# Variants of an antibody Fv against a bacterial DUF433 domain-containing protein

Target sequence: MAKRKEHQTAKRMIGRFVIADPEICHGQPTFRGTRILVADVLEQVAAGIAWETIVEEWRGSVSTDAIAEAVRLASQAFREHAAEYTAPEYVLERVHA

Starting Fv: VH: QVQLQESGPGLVKPSETLSLTCTVSGFSDDDDFYHWVRQAPGKGLEWLGVIILFESTAYNTPFTSRLTISVDTSKNQFSLKLSSVTAADTAVYYCARETGFTFDHWGQGTLVTVSS VL: EIVLTQSPDFQSVTPKEKVTITCRASQSASKYLHWYQQKPDQSPKLLIKHATTLESGIPSRFSGSGSGTDFTLTINSLEAEDAATYYCQQTLESPLTFGQGTKLEIK

The predicted pose of the binder on its target:
């Protein structure tokens, strides 16, 4: 019988600008010193919003350097996990339960 | 305000492990990163590495195989271990806190001499 | 890795003079460039953060300028207590790096 291990959640330094803090946004990646989700900024980039406009919309809390790090991290994550993006399953994930 | 204090042996023999502890007057704020920096006699500042709570770390490239930084939040301490030391590792070792991308608080420094 | 090169390495200066120290980065540090003062047998002290912002408690004769790759620390009307070694530091990317230092002495 395996003893159930209590998971200890911790802040994680993902980059110089990006952290995961279990007390902020349920531990999702955010920009350090903010409650701004990296995923939300990446969606703004994908929507073709100029980076200067993204910075203005967050009142300077997210710099263009922070956006650049977020994009590089997304590129790295995709390279490391590309096999998980088999098309039918990936499409179905957006319906999520 | 936050205070940092380095402690550990001042003399280490070649090939052994240098071990230092930094006591912090209380870990605080989500933005705080804790660093080790050293300065060889008459030389400049050299960044060694960083830790935040529960062992997320990054190390300067020359030290990745020899350096371990760890934290004990119950004791308000973080520590440095540098293995296989040589005379080139003789330096004053500082711990520092980073807030808002700057090192705003430093310990007083402790000299570690590597000598046979 | 961003290499920071300071100029000059050493300068002997007369009180009341204006002193300029430069820091050149091998690639953009954006504005994540900071200046520290270190007096003999003391730990470094933060002077200027984010290239241009004076740290609280630092005399207004200190100022910083620049962004990207070229940065300057200026001391207007040097005081005797400003004799020290000055370091620039970038914190944009890991590994974090310091310039080699600039030593100022009083004539």

The site on this DUF433 domain-containing protein consisted mostly of loops, covering target residues A10 to M13, G15 to F17, I19, R32, G33 and S63, together with D65 on a helix. Binder residues are marked VH or VL throughout, and unmarked residues belong to the target. Numbering runs sequentially along each chain rather than by an antibody scheme. All structures and binding outcomes here were predicted by computer, and none was measured.

In the starting design, VH E98 formed salt bridges with R16 and R32, while VH F101 lay against both arginines and F17. VH F33, VH V50, VH I52 and VH S56 gathered around M13, and the backbone of VH D30 hydrogen-bonded to K11. VL Y32 and VL L92 rested against F17 and D65, VL S30 hydrogen-bonded to D65, and VL T91 and VL L96 met R16. Each variant was made from and compared with the reference, meaning the best design up to that point.

1. VH F33W raised predicted affinity and became the reference. The phenylalanine in CDR-H1 had contacted M13 and R32, and tryptophan kept both while also reaching R16. Its larger ring probably offered more surface to the methionine and to the arginines, whose flat, charged ends pair well with aromatic faces.

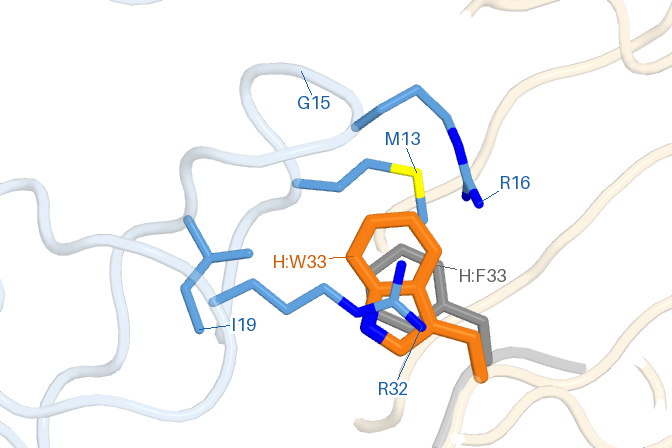
VH F33W with target M13, G15, R16, I19 and R32, showing the old side chain in gray, the new one in orange and target residues in blue. Each close-up shows one of several predicted models, with close polar atoms joined by dashes; the text counts only contacts that most of the models share.

2. With VH D29R/F54L, predicted affinity fell sharply. In the reference, the backbone of VH D29 in CDR-H1 hydrogen-bonded to K11, and VH F54 in CDR-H2 lay against Q8 and A10. The variant could not be placed reliably on the target. An arginine near K11 may have been repelled, but neither mutation was tested alone.

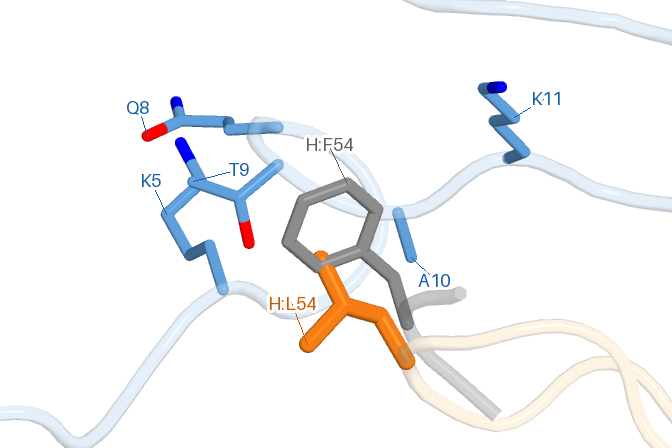
VH F54L beside target K5, Q8, T9, A10 and K11.

3. VH S56F/VL S94Y caused a large drop in predicted affinity. VH S56 in CDR-H2 had fitted against R12 and M13 and hydrogen-bonded to the M13 backbone, whereas VL S94 in CDR-L3 only grazed R16. No dependable binding mode emerged. Phenylalanine cannot supply the serine's hydrogen bond, and either new ring might have crowded the interface.

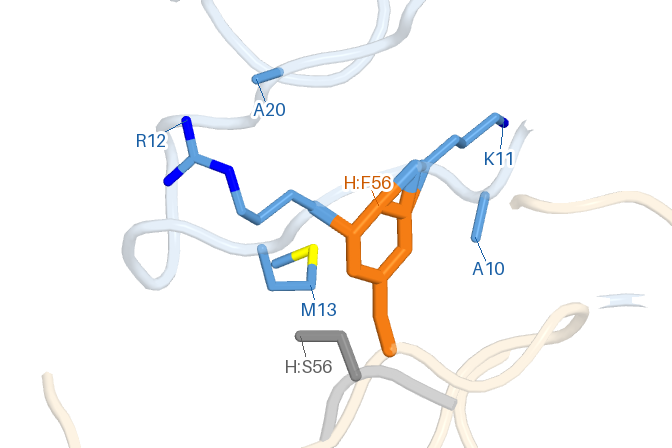
VH S56F among target A10, K11, R12, M13 and A20.

4. For VH G100K/VL S30H, predicted affinity fell. VH G100 in CDR-H3 had made no consistent contact, while VL S30 in CDR-L1 had hydrogen-bonded to D65. The variant's position on the target was uncertain. Disturbing that bond and adding a positive charge near an arginine-rich site were both plausible causes.

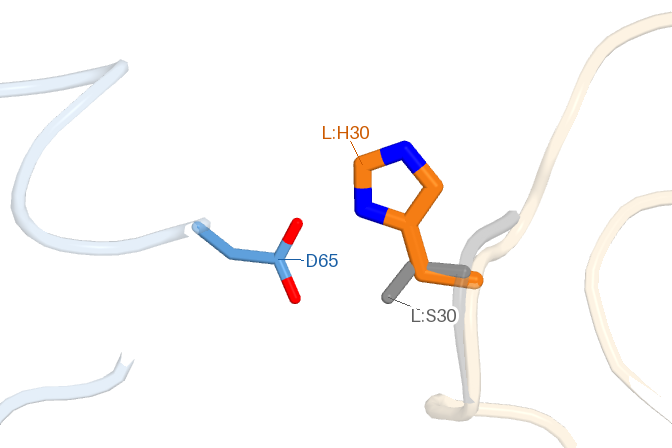
VL S30H next to target D65.

5. VL L92W lowered predicted affinity steeply. The leucine in CDR-L3 had rested against F17 and D65, and with tryptophan there was no trustworthy model of the complex. The space beside F17 may have suited a medium-sized hydrophobic side chain but been too tight for a rigid double ring.

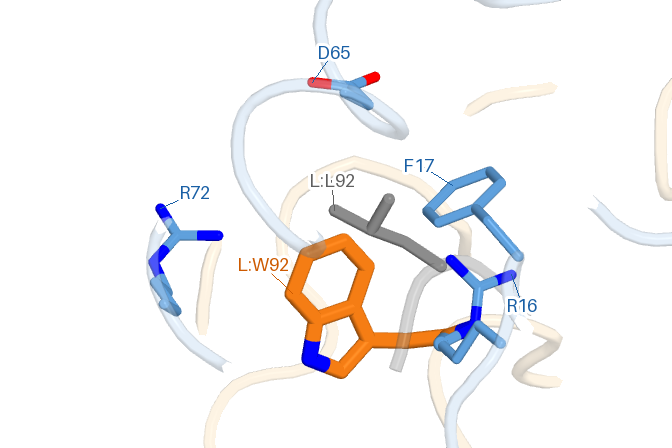
VL L92W with target R16, F17, D65 and R72.

6. After VL S30K, predicted affinity fell far below the reference. The mutation removed the hydroxyl that had bonded to D65, and the Fv found no well-defined placement. Although lysine complements aspartate in charge, it was perhaps too long for a gap that serine already spanned.

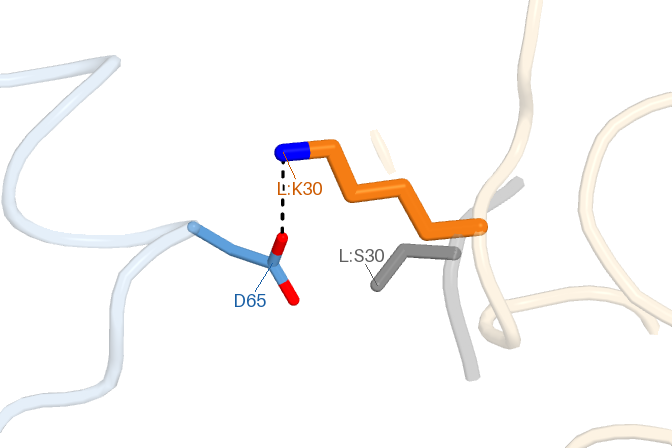
VL S30K and target D65.

7. VH F54H/G100D brought a rise in predicted affinity, and both mutations were carried forward. VH H54 kept the contact with A10 but not the one with Q8, while VH D100 brushed R32 where glycine had made no regular contact. An acidic group near that arginine may have improved the charge match, though the gain could not be assigned to either mutation.

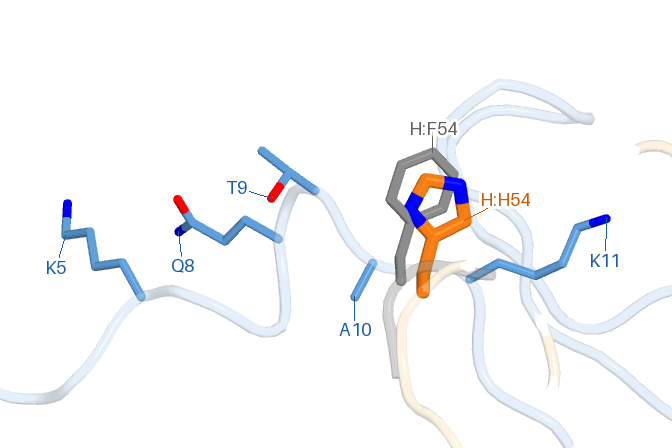
VH F54H beside target K5, Q8, T9, A10 and K11.

8. VH W33E/VL T52K reduced predicted affinity. The glutamate formed salt bridges with R16 and R32 and still lay against R32, but the tryptophan's packing with M13 and R16 was gone. Contacts of VH V50 with M13 and VH I52 with R12 also disappeared, as did the bond from the VH D30 backbone to K11. VL position 52, in CDR-L2, had no lasting contact before or after. The new salt bridges apparently did not repay the lost packing, although the lysine could also have contributed.

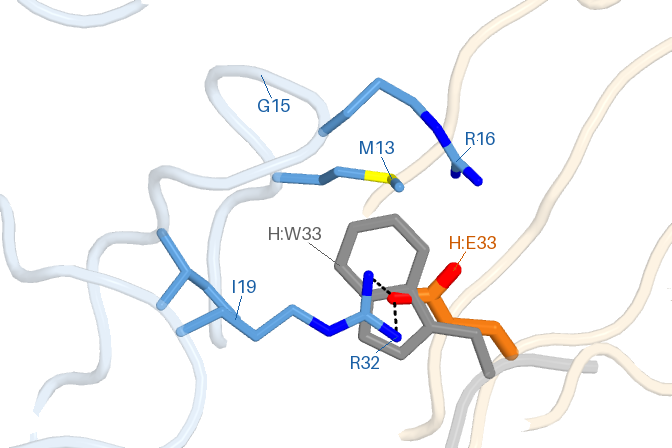
VH W33E among target M13, G15, R16, I19 and R32.

9. With VH F101N, predicted affinity dropped heavily. This CDR-H3 phenylalanine had covered R16 and F17 in the reference, and the variant gave no reliable complex. A small polar amide probably could not replace the ring's broad contact with an arginine and another aromatic residue.

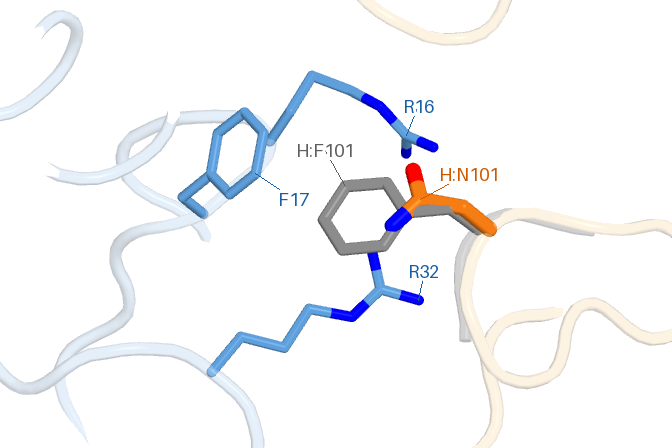
VH F101N, with the variant laid onto the earlier design's pose, near target R16, F17 and R32.

10. VH E55G/T102V increased predicted affinity and became the reference. VH E55 in CDR-H2 had no stable contact, and its replacement lightly touched A10 and K11, while VH position 102 in CDR-H3 had no consistent contact in either form. The backbones of VH H54 and VH S56 gained hydrogen bonds to the K11 backbone, at the cost of VH S56 packing against R12 and a bond from VL Y32 to S63. Glycine may have let CDR-H2 settle differently, but its effect was not separated from the valine's.

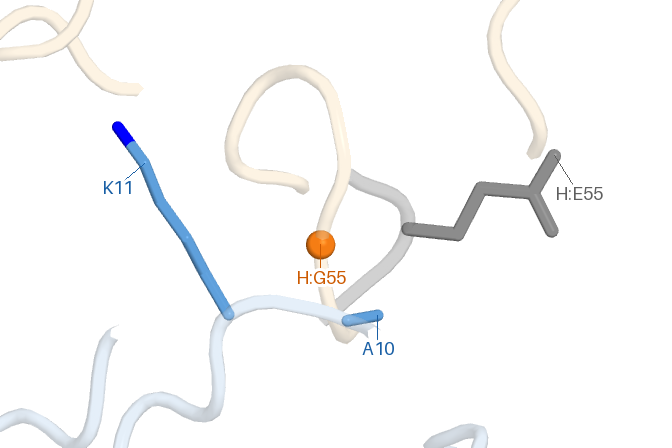
VH E55G, with the old binder laid onto the new pose, near target A10 and K11.

11. With VH H54G, predicted affinity rose, and the mutation was kept. Glycine only skimmed A10 and K11, and both backbone bonds gained in the previous variant were lost. In exchange, VH S56 packed against R12 and M13, and the VH D31 backbone hydrogen-bonded to R32. The benefit seemed indirect, with a more flexible loop allowing other residues to fit better.

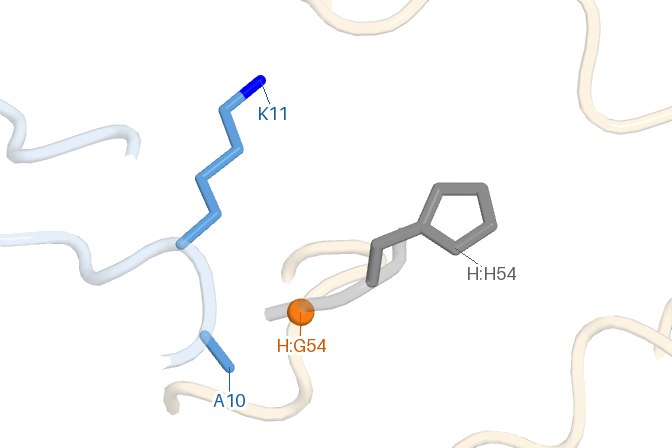
VH H54G beside target A10 and K11.

12. VH F101P sent predicted affinity sharply down. Where phenylalanine had packed against R16 and F17, proline made only glancing contact with them and with R32. VL Y32 regained its bond to S63, which evidently did not compensate. Loss of the aromatic surface was the likely cause, and proline may also have constrained CDR-H3.

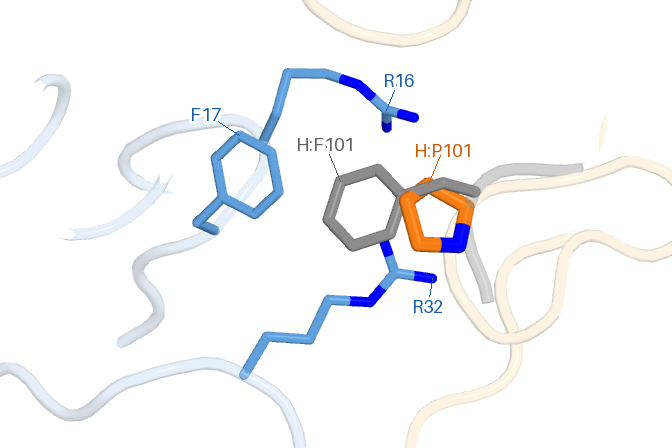
VH F101P with target R16, F17 and R32.

13. VH W33Q led to a large fall in predicted affinity. Glutamine hydrogen-bonded to R16 and stayed against R32, but no longer packed with M13 or R16. As a single mutation, it supported the reading of variant 8: a broad ring appeared to be worth more here than added polar bonds.

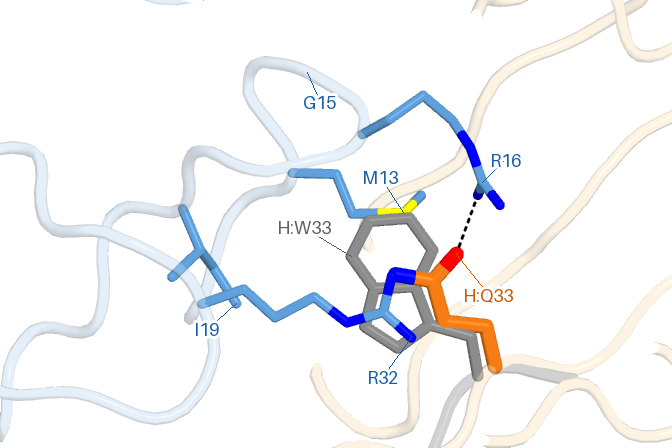
VH W33Q among target M13, G15, R16, I19 and R32.

14. VH F101W left predicted affinity about the same, so the reference kept phenylalanine. Tryptophan preserved the packing with R16 and F17, extended it to R32 and hydrogen-bonded to the R16 backbone. The position seemed to accept either aromatic ring, but the contacts did not explain why the additions brought no gain.

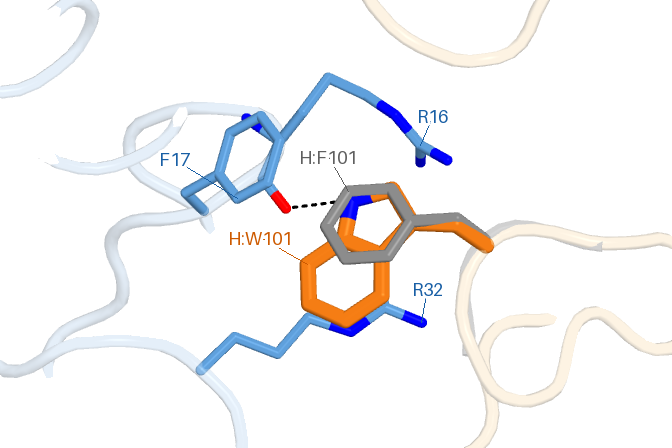
VH F101W with target R16, F17 and R32.

15. For VH S56P, predicted affinity declined. Proline sat against K11 and R12, giving up the serine's packing and hydrogen bond with M13. Elsewhere, the VH L53 backbone bonded to K11, VH F101 reached R32 and VL Y32 bonded to S63, while VH D31 lost its bond to R32 and VH I52 its packing with R12. Amid these shifts, the missing hydroxyl was a plausible cause, consistent with variant 3.

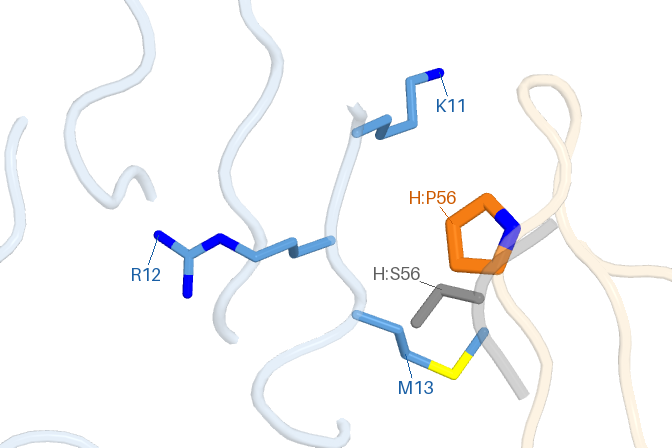
VH S56P beside target K11, R12 and M13.

16. VH E98Y cut predicted affinity severely. The CDR-H3 glutamate had bridged both R16 and R32, and without it the Fv could not be positioned with confidence. Tyrosine is neutral and bulkier, so it probably left the arginines without their shared counter-charge and may have crowded them.

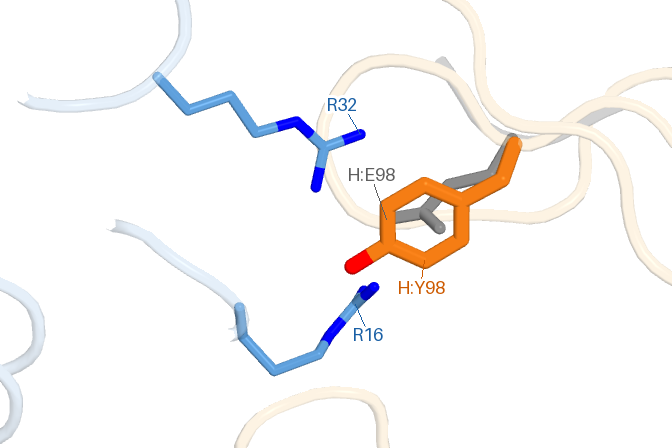
VH E98Y, with the variant laid onto the earlier design's pose, near target R16 and R32.

17. With VH D31N, predicted affinity was essentially unchanged, and the mutation was not kept. The backbone of this CDR-H1 aspartate had hydrogen-bonded to R32, whereas asparagine made only faint contact with K11, R32 and G33. Neither that bond nor the negative charge appeared to matter much.

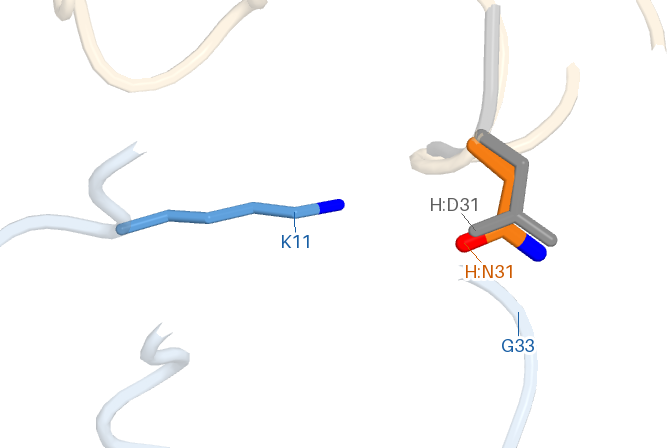
VH D31N beside target K11 and G33.

18. VH E98D/F101L produced a steep fall in predicted affinity. The original pair had supplied salt bridges to R16 and R32 and packing against R16 and F17, and the variant yielded no credible placement. Aspartate keeps the charge with less reach, and leucine stays hydrophobic without a ring. Either change, or both, could have been responsible.

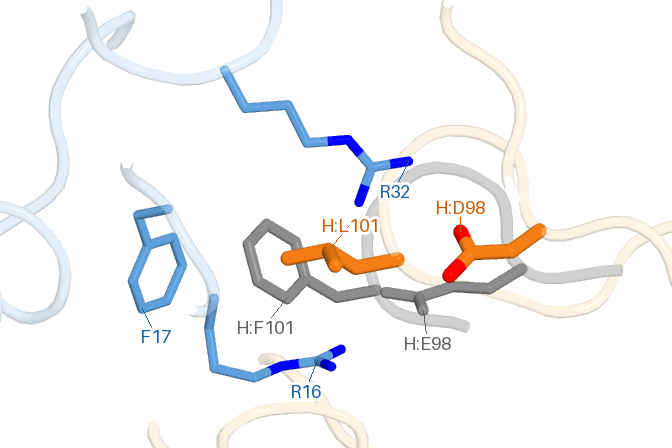
VH E98D/F101L with target R16, F17 and R32.

The best design overall was variant 11, which differed from the start by VH F33W/F54G/E55G/G100D/T102V and had an unchanged VL. Its predicted affinity was far above that of the starting Fv, and its interface was modelled with moderate confidence.

Final Fv: VH: QVQLQESGPGLVKPSETLSLTCTVSGFSDDDDWYHWVRQAPGKGLEWLGVIILGGSTAYNTPFTSRLTISVDTSKNQFSLKLSSVTAADTAVYYCARETDFVFDHWGQGTLVTVSS VL: EIVLTQSPDFQSVTPKEKVTITCRASQSASKYLHWYQQKPDQSPKLLIKHATTLESGIPSRFSGSGSGTDFTLTINSLEAEDAATYYCQQTLESPLTFGQGTKLEIK

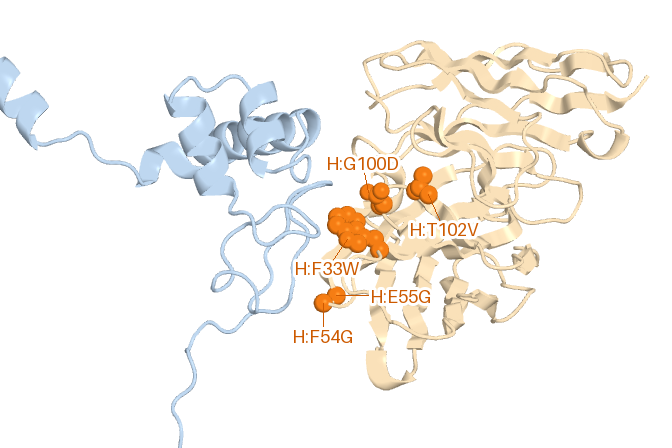
The whole final complex, with the target in pale blue, the binder in pale orange and the side chains that differ from the start as orange spheres.

The predictions favored a binder that met target R16 and R32 with both charge and aromatic surface: glutamate at VH 98, tryptophan at VH 33, and phenylalanine or tryptophan at VH 101. Around M13, the best design retained hydrophobic VH V50 and VH I52 and the small hydrogen-bonding VH S56. Glycine was preferred to histidine at VH 54, whereas VH G55, VH D100 and VH V102 were supported only as parts of paired mutations. Near F17 and D65, the predictions favored keeping serine at VL 30 and leucine at VL 92. They argued against lysine at VL 30, tryptophan at VL 92, proline at VH 56 or VH 101, replacing VH E98, and trading either central aromatic ring for a polar side chain, even one that made a new hydrogen bond or salt bridge.